# A nanobody against a DUF5666 domain

The surface covered by this nanobody runs from a short helix, through a hydrophobic loop, into a strand, with a second small patch alongside. It belongs to the target, a DUF5666 domain-containing protein from Planctomycetota.

Target sequence: MSDAPIITGPKSVGVLNKEDDGMVTLKVPGTDYQFKLVPKGETTSSNGEMISGIISAQAERVDVITAGGKFVEPVYGRPRRVQGMITGGDVAANVIIVNAGGAVVHAKLMDLQKAGDFMIGQNVSFDVKPGSTFELSK

Starting nanobody: QVQLQESGGGLVQAGGSLRLSCAASGNILRKYGMGWYRQAPGKEREFVAAILISGSTNYADSVKGRFTISRDNAKNTVYLQMNSLKPEDTAVYYCASGLNQYWGQGTQVTVSS

Here is the predicted structure of the unmutated complex.
């Protein structure tokens, strides 16, 4: 696998590095993406190996859009804005799962929005608050 | 148990119209956005239209201007009005709740040329 990974499920993939400040960086090979995230649970550097895990974020207002690309902004650092297609979610947790191309983001909605209002296949755009997390998949 | 039941499919000539209905059991329309998907033979299921709890709607580009989704909360029913039908609209149409948590069984729409 020499190019950017194809993301088809609820997990993000990449090479994980633990930083000196206690954060982790998830680098998506074949892209410029390097996400700086708060580790959730036990995490360790993957030593160049591709691993998978869950990126979780707190969303500000989620807008349904009619067209658009899949991306996370910025490509370097903490996620600030997410745009992509809804691929799943959890109504009880008030979470939508968004395929943003280089990452899959589990976005917790503000209390005024309900995850069950959204349909899989809709394209959405939203800002995220600081403190997005990464948890290794078991 | 939540159930969604589509009806209103059938055979129609190109240029014609159909209205699909999706009867929901329980309290589902108060809790979920609702939508329609379709699946043509040999193709993957695709999004057609959605209506949020707020009443806001959105549509796939291929059906904009021709299809209208609506809901009647008193009847616990969601509708898809399909106008100016084309042969490429031929598919099984499915009703679904938000996050596709519940699905109907589908109703066949066939548009002849």
């Amino acid at each position: 696998m020499s190019d950017a990974p194809i993301i088809t499920g609820p997990k993000s993939v990449g090479v994980l590095n633990k930083e000196d400040d206690g954060m982790v960086t998830l680098k998506v090979p074949g892209t410029d993406y390097q996400f700086k995230l708060v580790p959730k649970g036990e995490t360790t550097s993957s030593n160049g190996e591709m691993i998978s895990g869950i990126i979780s974020a707190q969303a500000e207002r989620v807008d349904v859009i009619t067209a658009g690309g899949k991306f996370v902004e910025p490509v370097y650092g903490r996620p600030r804005r997410v745009q992509g297609m809804i691929t799943g979610g959890d109504v009880a947790a008030n979470v939508i799962i968004v395929n943003a191309g280089g990452a899959v983001v589990h976005a917790k909605l503000m209390d005024l929005q309900k995850a069950g209002d959204f349909m899989i296949g809709q394209n959405v755009s939203f800002d995220v608050k600081p403190g997005s997390t990464f948890e290794l998949s078991k | 148990q939540v159930q969604l039941q589509e009806s209103g499919g059938g055979l129609v000539q190109a240029g014609g119209s159909l209205r699909l209905s999706c009867a929901a059991s329980g309290n589902i329309l108060r809790k979920y956005g609702m939508g329609w998907y379709r699946q043509a033979p040999g193709k993957e299921r695709e999004f057609v239209a959605a209506i949020l709890i707020s009443g806001s709607t959105n549509y796939a580009d291929s059906v904009k201007g021709r299809f209208t989704i609506s809901r009647d909360n008193a009847k616990n029913t969601v509708y898809l009005q399909m106008n100016s039908l084309k042969p490429e609209d031929t598919a099984v149409y499915y009703c679904a709740s938000g996050l596709n948590q519940y699905w109907g069984q589908g109703t066949q729409v066939t548009v002849s040329s």

Residues are numbered sequentially along each chain, not by an antibody numbering scheme. All structures and binding changes here come from a model's predictions for each variant, not from measurement.

On the target, A115, G116 and D117 are helical, F118, M119 and I120 form the loop, and Q122 lies in the strand. G89 and V91 make up the adjoining patch. Each variant is compared with the parent sequence, meaning the best design up to that point.

## The binder's face over the helix and loop

The change S97Q in CDR3 may render the binder less potent than the parent sequence. Serine and glutamine both only graze target M119, so the longer side chain finds no new partner. Binder L99 gains packing against target F118, and the contacts leave the decline unexplained.

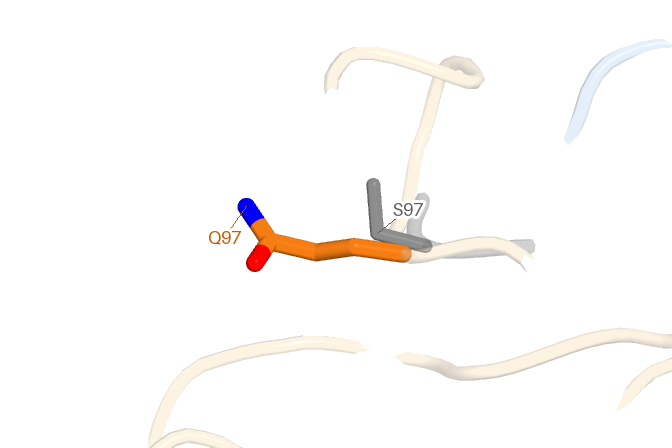
S97Q, with the old side chain gray and the new one orange; target residues, blue in these close-ups, are too distant to appear here. Dashes in these pictures mark polar contacts in a single prediction; some don't hold up in repeat predictions, and the text doesn't count them.

With G35T introduced in CDR1, predicted affinity falls sharply, and the model finds no reliable bound arrangement. Binder G35 lies at the fringe of target M119. Having no side chain, it probably leaves room that a branched threonine would fill.

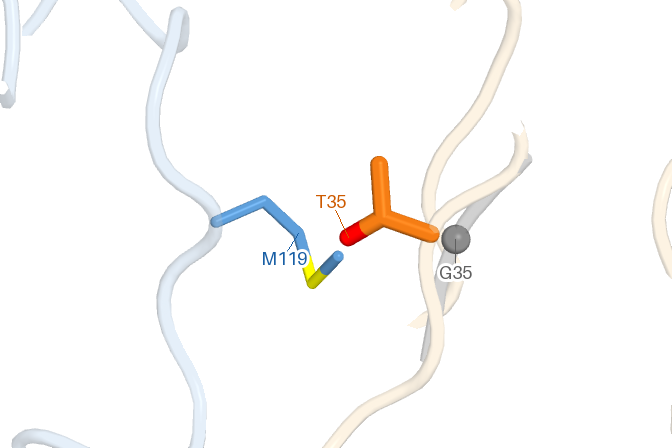
G35T laid onto the parent's pose, beside target M119.

Modelling of L52M and N58S in CDR2, together with N100A in CDR3, places the variant above the parent sequence. Binder L52 packs against target D117, and the more flexible methionine reaches F118 as well. S58 keeps the hydrogen bond that asparagine makes to target Q122, while A100 gives up most of the contact with target I120. Binder F47 also gains packing on target M119. No single change can be credited, and all three are carried into the new parent sequence.

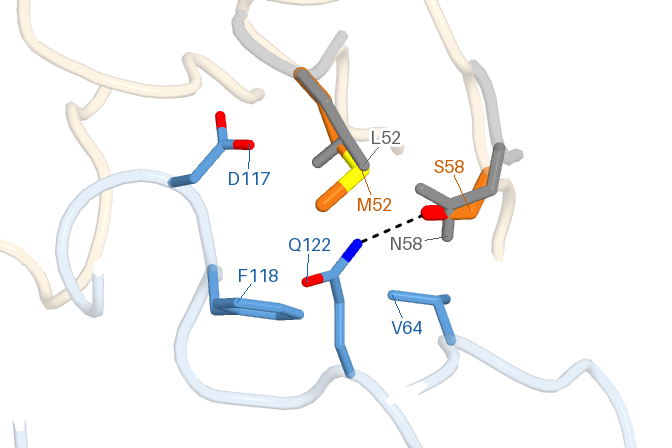
L52M and N58S with target V64, D117, F118 and Q122.

G98L, in the binder's CDR3, is predicted to weaken binding greatly. The glycine lies lightly against target G116, F118 and M119. Leucine packs on D117 and M119, but the pose shifts. Despite new contacts elsewhere, binder Y32 leaves target G116, and Y37 loses both its packing on target I120 and its hydrogen bond to that residue's backbone. The added bulk appears to lever the binder out of position.

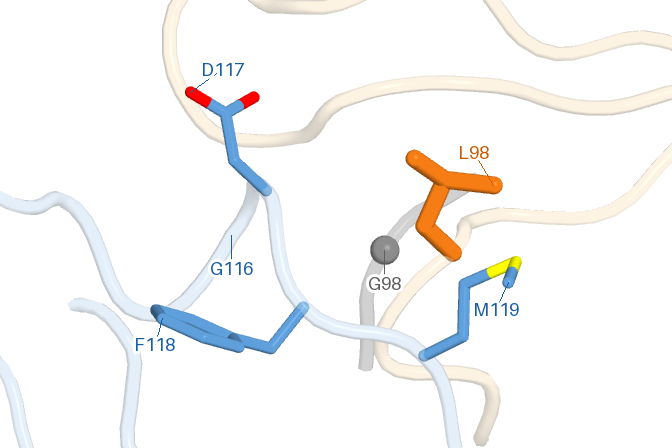
G98L with target G116, D117, F118 and M119.

Checked in silico, the combination of M34V, A96V and L99F looks like a major downgrade, with no dependable pose. Binder M34 and A96 only brush target M119. L99 does much more, packing on target G89, V91 and A115 and forming a backbone-to-backbone hydrogen bond with F118. A rigid ring may fit poorly there, although either valine could also be responsible.

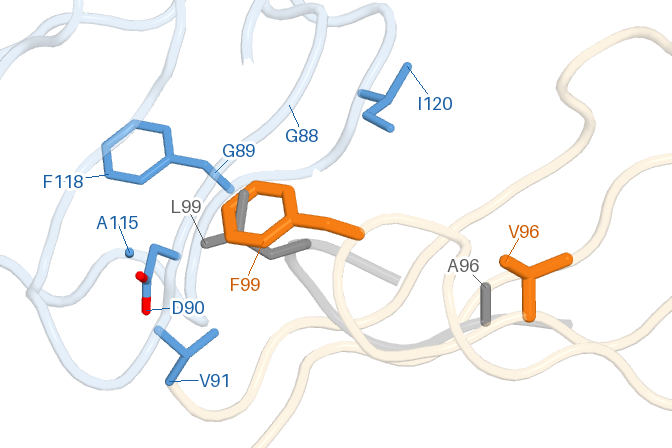
L99F and A96V with target G88, G89, D90, V91, A115, F118 and I120.

M52R is expected to leave the binder about as potent as the parent sequence. Arginine preserves the packing on target D117 and F118 and adds a salt bridge to D117, while binder A50 loses contact with target M119. The charge pair may do little more than repay the cost of displacing water. The parent sequence keeps methionine.

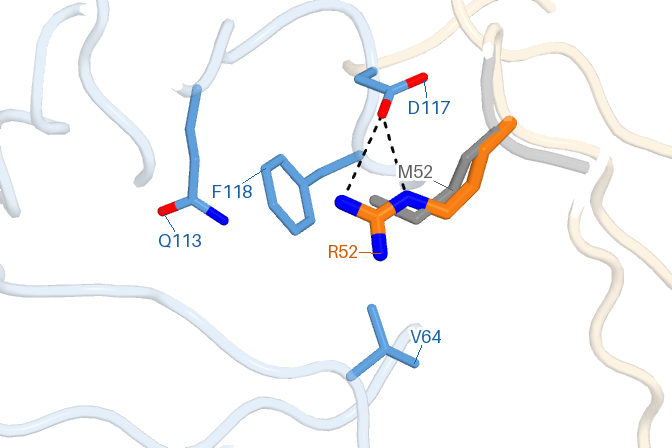
M52R with target V64, Q113, D117 and F118.

With G33Q, M34Y and G35I introduced together in CDR1, computed affinity drops steeply and no credible complex emerges. In the parent sequence, the backbone of binder G33 hydrogen-bonds to that of target G116, and positions 34 and 35 skim target M119. Enlarging all three probably obstructs this close approach, in keeping with the result for G35T.

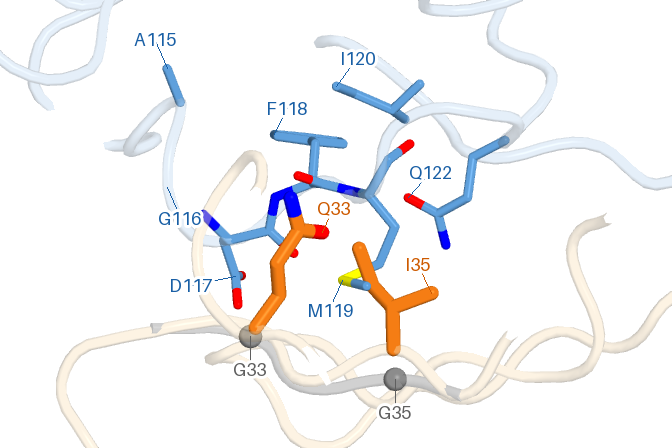
G33Q and G35I laid onto the parent's pose, with target A115 through I120 and Q122.

Modelling of G98E puts it far below the parent sequence, without a reliable pose. Glutamate would bring both bulk and charge to the spot where glycine skirts target G116, F118 and M119. Since uncharged leucine also fares badly, lack of room is the simpler inference.

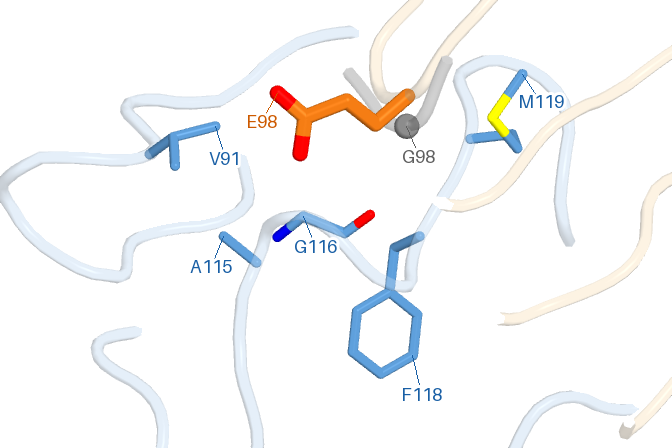
G98E with target V91, A115, G116, F118 and M119.

The changes G33L, A50D and Q101P in the binder are together predicted to weaken binding severely. L33 retains the backbone bond to target G116 and packs on D117. At position 50, alanine's packing on target M119 gives way to an aspartate with no steady partner, and position 101 trades target V91 for I120. The pose shifts, and binder Y32 and Y37 lose their hold on target G116 and I120, respectively. Crowding at 33, a charge beside methionine and proline's backbone constraint are all plausible causes.

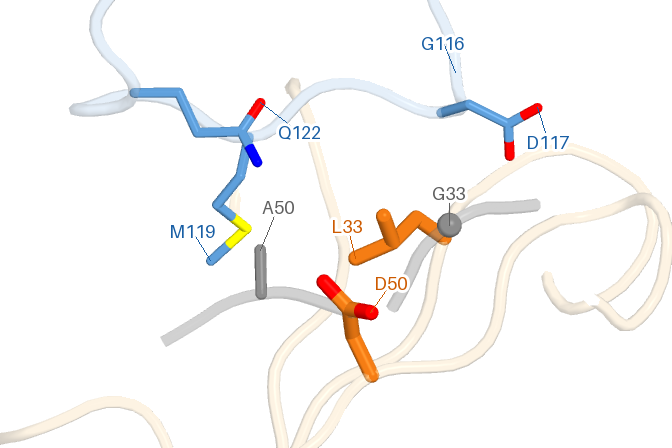
G33L and A50D with target G116, D117, M119 and Q122.

## The strand edge and the adjoining patch

In silico, S58V looks like a large step down. Serine hydrogen-bonds to target Q122, whereas valine has no polar group and packs on target V64 instead. Binder M52 loses target F118, and binder W103 picks up target A4. The lost bond may contribute, but so may the fit of a side chain that branches close to the backbone.

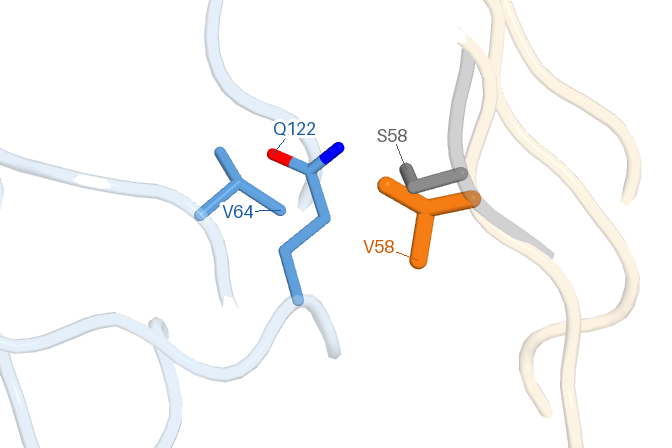
S58V with target V64 and Q122.

L99H may leave the binder's potency about equal to that of the parent sequence. Histidine keeps the backbone bond to target F118 and adds hydrogen bonds to the backbones of G88, A115 and F118. It packs on target G88, G89, I96, A115 and F118, but no longer on V91. Exposed backbone groups evidently let this site accept a polar residue, though the extra bonds bring no predicted gain. Leucine stays.

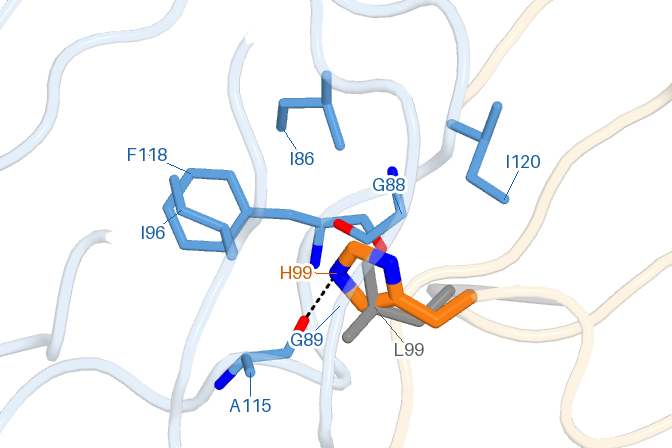
L99H with target I86, G88, G89, I96, A115, F118 and I120.

## Along the target's helix and loop

With G33Q introduced alone, predicted affinity falls a long way, and the model cannot settle on a pose. This change is therefore enough to account for the earlier CDR1 triple variant, whatever its companions add. Glycine probably lets the binder's backbone approach target G116 with no side chain in the way.

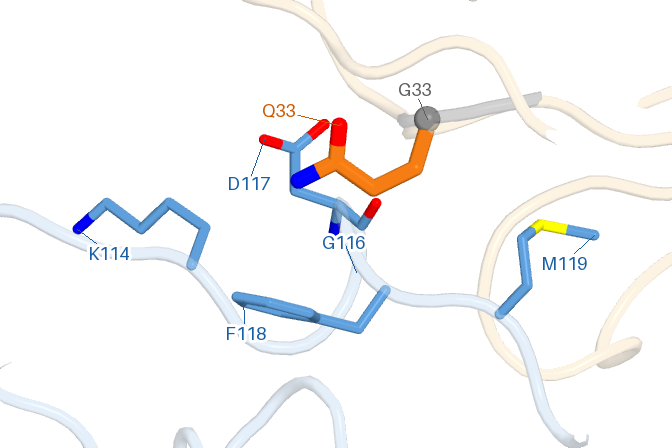
G33Q laid onto the parent's pose, with target K114, G116, D117, F118 and M119.

Modelling of M52I, A96W and Q101L ranks the variant far below the parent sequence. Isoleucine keeps target D117 but loses F118. Tryptophan, for all its size, still only grazes target M119, and leucine packs on target V91 as glutamine does. Binder G98 gains a backbone bond to target G116, and L99 gains packing on M119. These modest differences do not explain so large a drop.

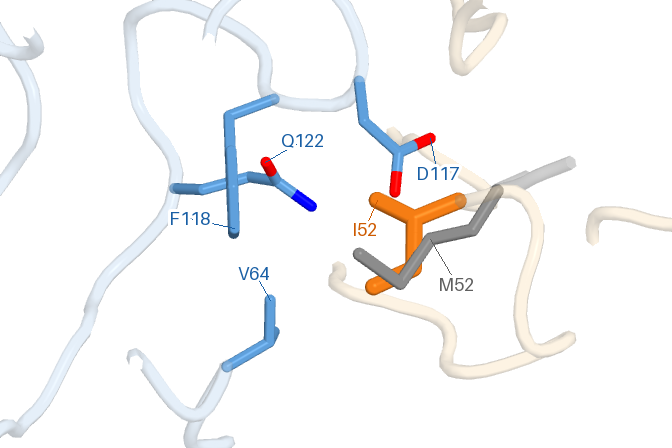
M52I with target V64, D117, F118 and Q122.

G33K, G98S and L99D in the binder are jointly expected to weaken binding greatly, and they yield no trustworthy pose. Two glycines that lie against the target around G116 acquire side chains, and the leucine resting on target V91 and A115 becomes charged. Any of these could be costly, and the variant does not separate them.

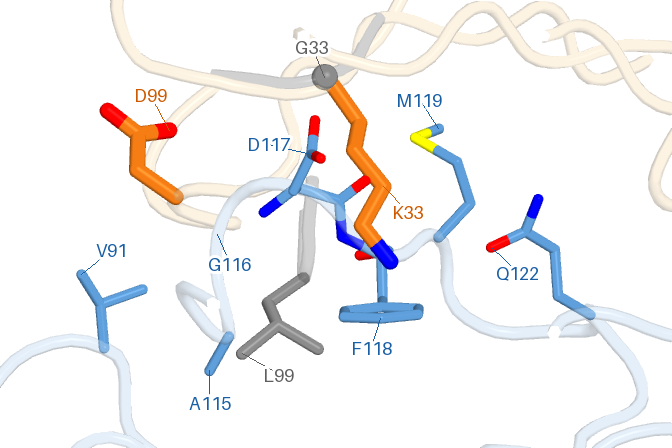
L99D and G33K laid onto the parent's pose, with target V91, A115 through M119, and Q122.

Checked in silico, I53L, S58F and L99N together look like an even trade, and none is kept. L53 preserves isoleucine's packing and backbone hydrogen bond with target D117. N99 keeps the backbone bond to target F118 and the packing on G89 and V91, loses A115, and adds a hydrogen bond to the G89 backbone. Like valine before it, F58 exchanges the bond to target Q122 for packing on V64. That bond is thus dispensable in this combination, which suggests that shape matters in S58V, unless the other changes compensate here.

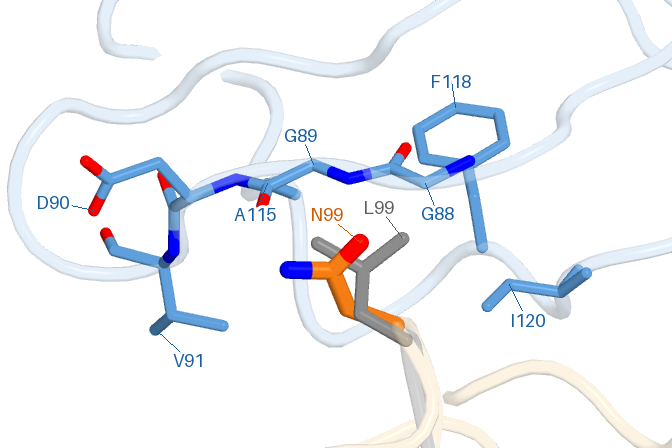
L99N with target G88, G89, D90, V91, A115, F118 and I120.

G98W, L99W and A100V may render the binder far less potent than the parent sequence, and no convincing complex is found. All three enlarge the part of CDR3 that meets the target's F118 to I120 loop. Given the other results at position 98, that tryptophan is a likely cause, so the variant says little about its neighbors.

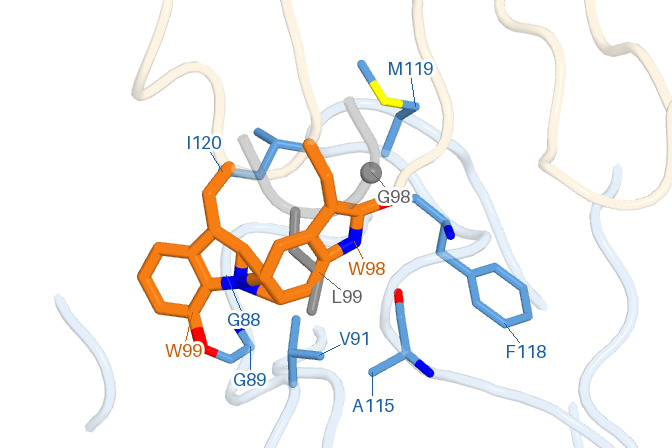
L99W and G98W with target G88, G89, V91, A115, F118, M119 and I120.

With M34I introduced, computed affinity holds about steady. Both residues barely reach target M119. Position 34 usually points into a nanobody's core, which may explain why it accepts a conservative replacement between two sensitive glycines. The change is not carried forward.

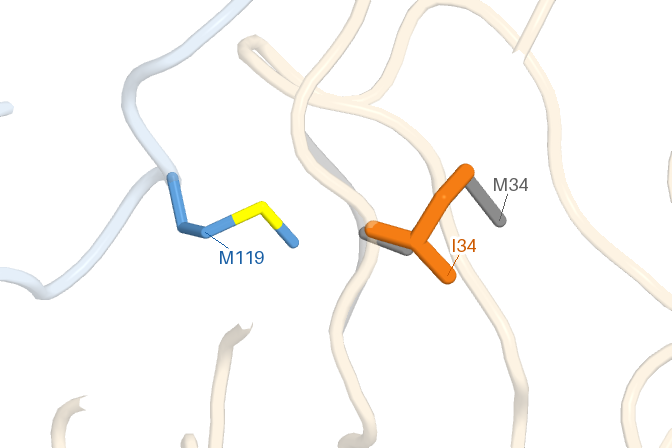
M34I beside target M119.

Modelling of M52Q places it above the parent sequence. Glutamine packs on target D117 but gives up F118. Elsewhere, binder A50 and S58 gain packing on target Q122, and binder K64 forms a hydrogen bond to the backbone of target T66. Binder Y32 loses target V91, and F47 loses M119. A neutral amide may suit the surroundings of an aspartate while letting the binder settle toward the strand. The change is kept.

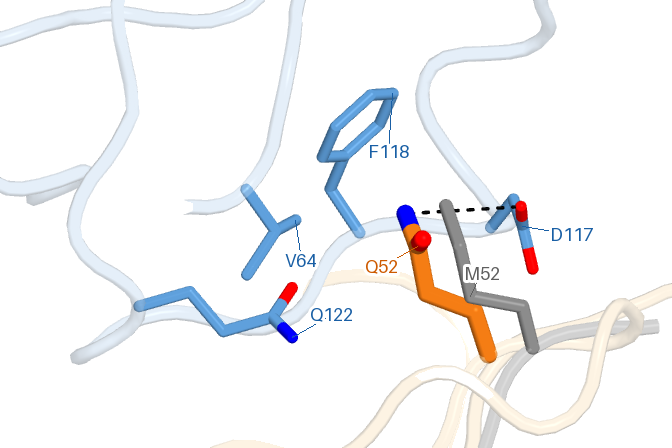
M52Q with target V64, D117, F118 and Q122.

## What the target wants from a binder

The best design carries L52Q, N58S and N100A. It is predicted to bind far better than the starting nanobody, with a confidently modelled interface.

Final sequence: QVQLQESGGGLVQAGGSLRLSCAASGNILRKYGMGWYRQAPGKEREFVAAIQISGSTSYADSVKGRFTISRDNAKNTVYLQMNSLKPEDTAVYYCASGLAQYWGQGTQVTVSS

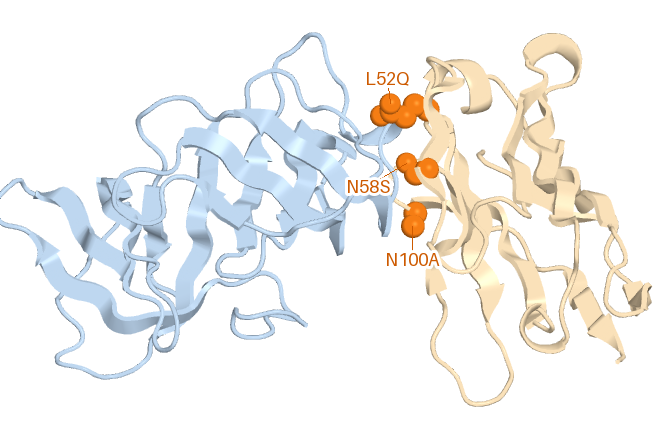
The final complex, with the target pale blue, the binder pale orange and the side chains that differ from the start as orange spheres.

The predictions favor a close fit along the target's backbone. Binder G33 hydrogen-bonds to target G116, Y37 to I120 and L99 to F118, while the backbone of binder I53 bonds to target D117. Around these bonds, binder Y37 and A50 cover target M119, Y32 rests on G116, and F47 lies over G121 and Q122. The aromatic residues are never varied, so their importance is inferred from contacts alone.

Glycine is favored at binder positions 33, 35 and 98, where every variant adding a side chain is predicted to bind far worse. Position 99 suits leucine or a neutral polar residue able to reach the target's backbone. At 52, beside target D117, glutamine does best, and a salt bridge offers no computed advantage. At 58, serine provides a small polar partner for target Q122, though phenylalanine is tolerated in one combination.

The predictions argue against valine at 58, glutamine at 97 and, above all, added bulk at the three glycines, even where a larger side chain makes new contacts.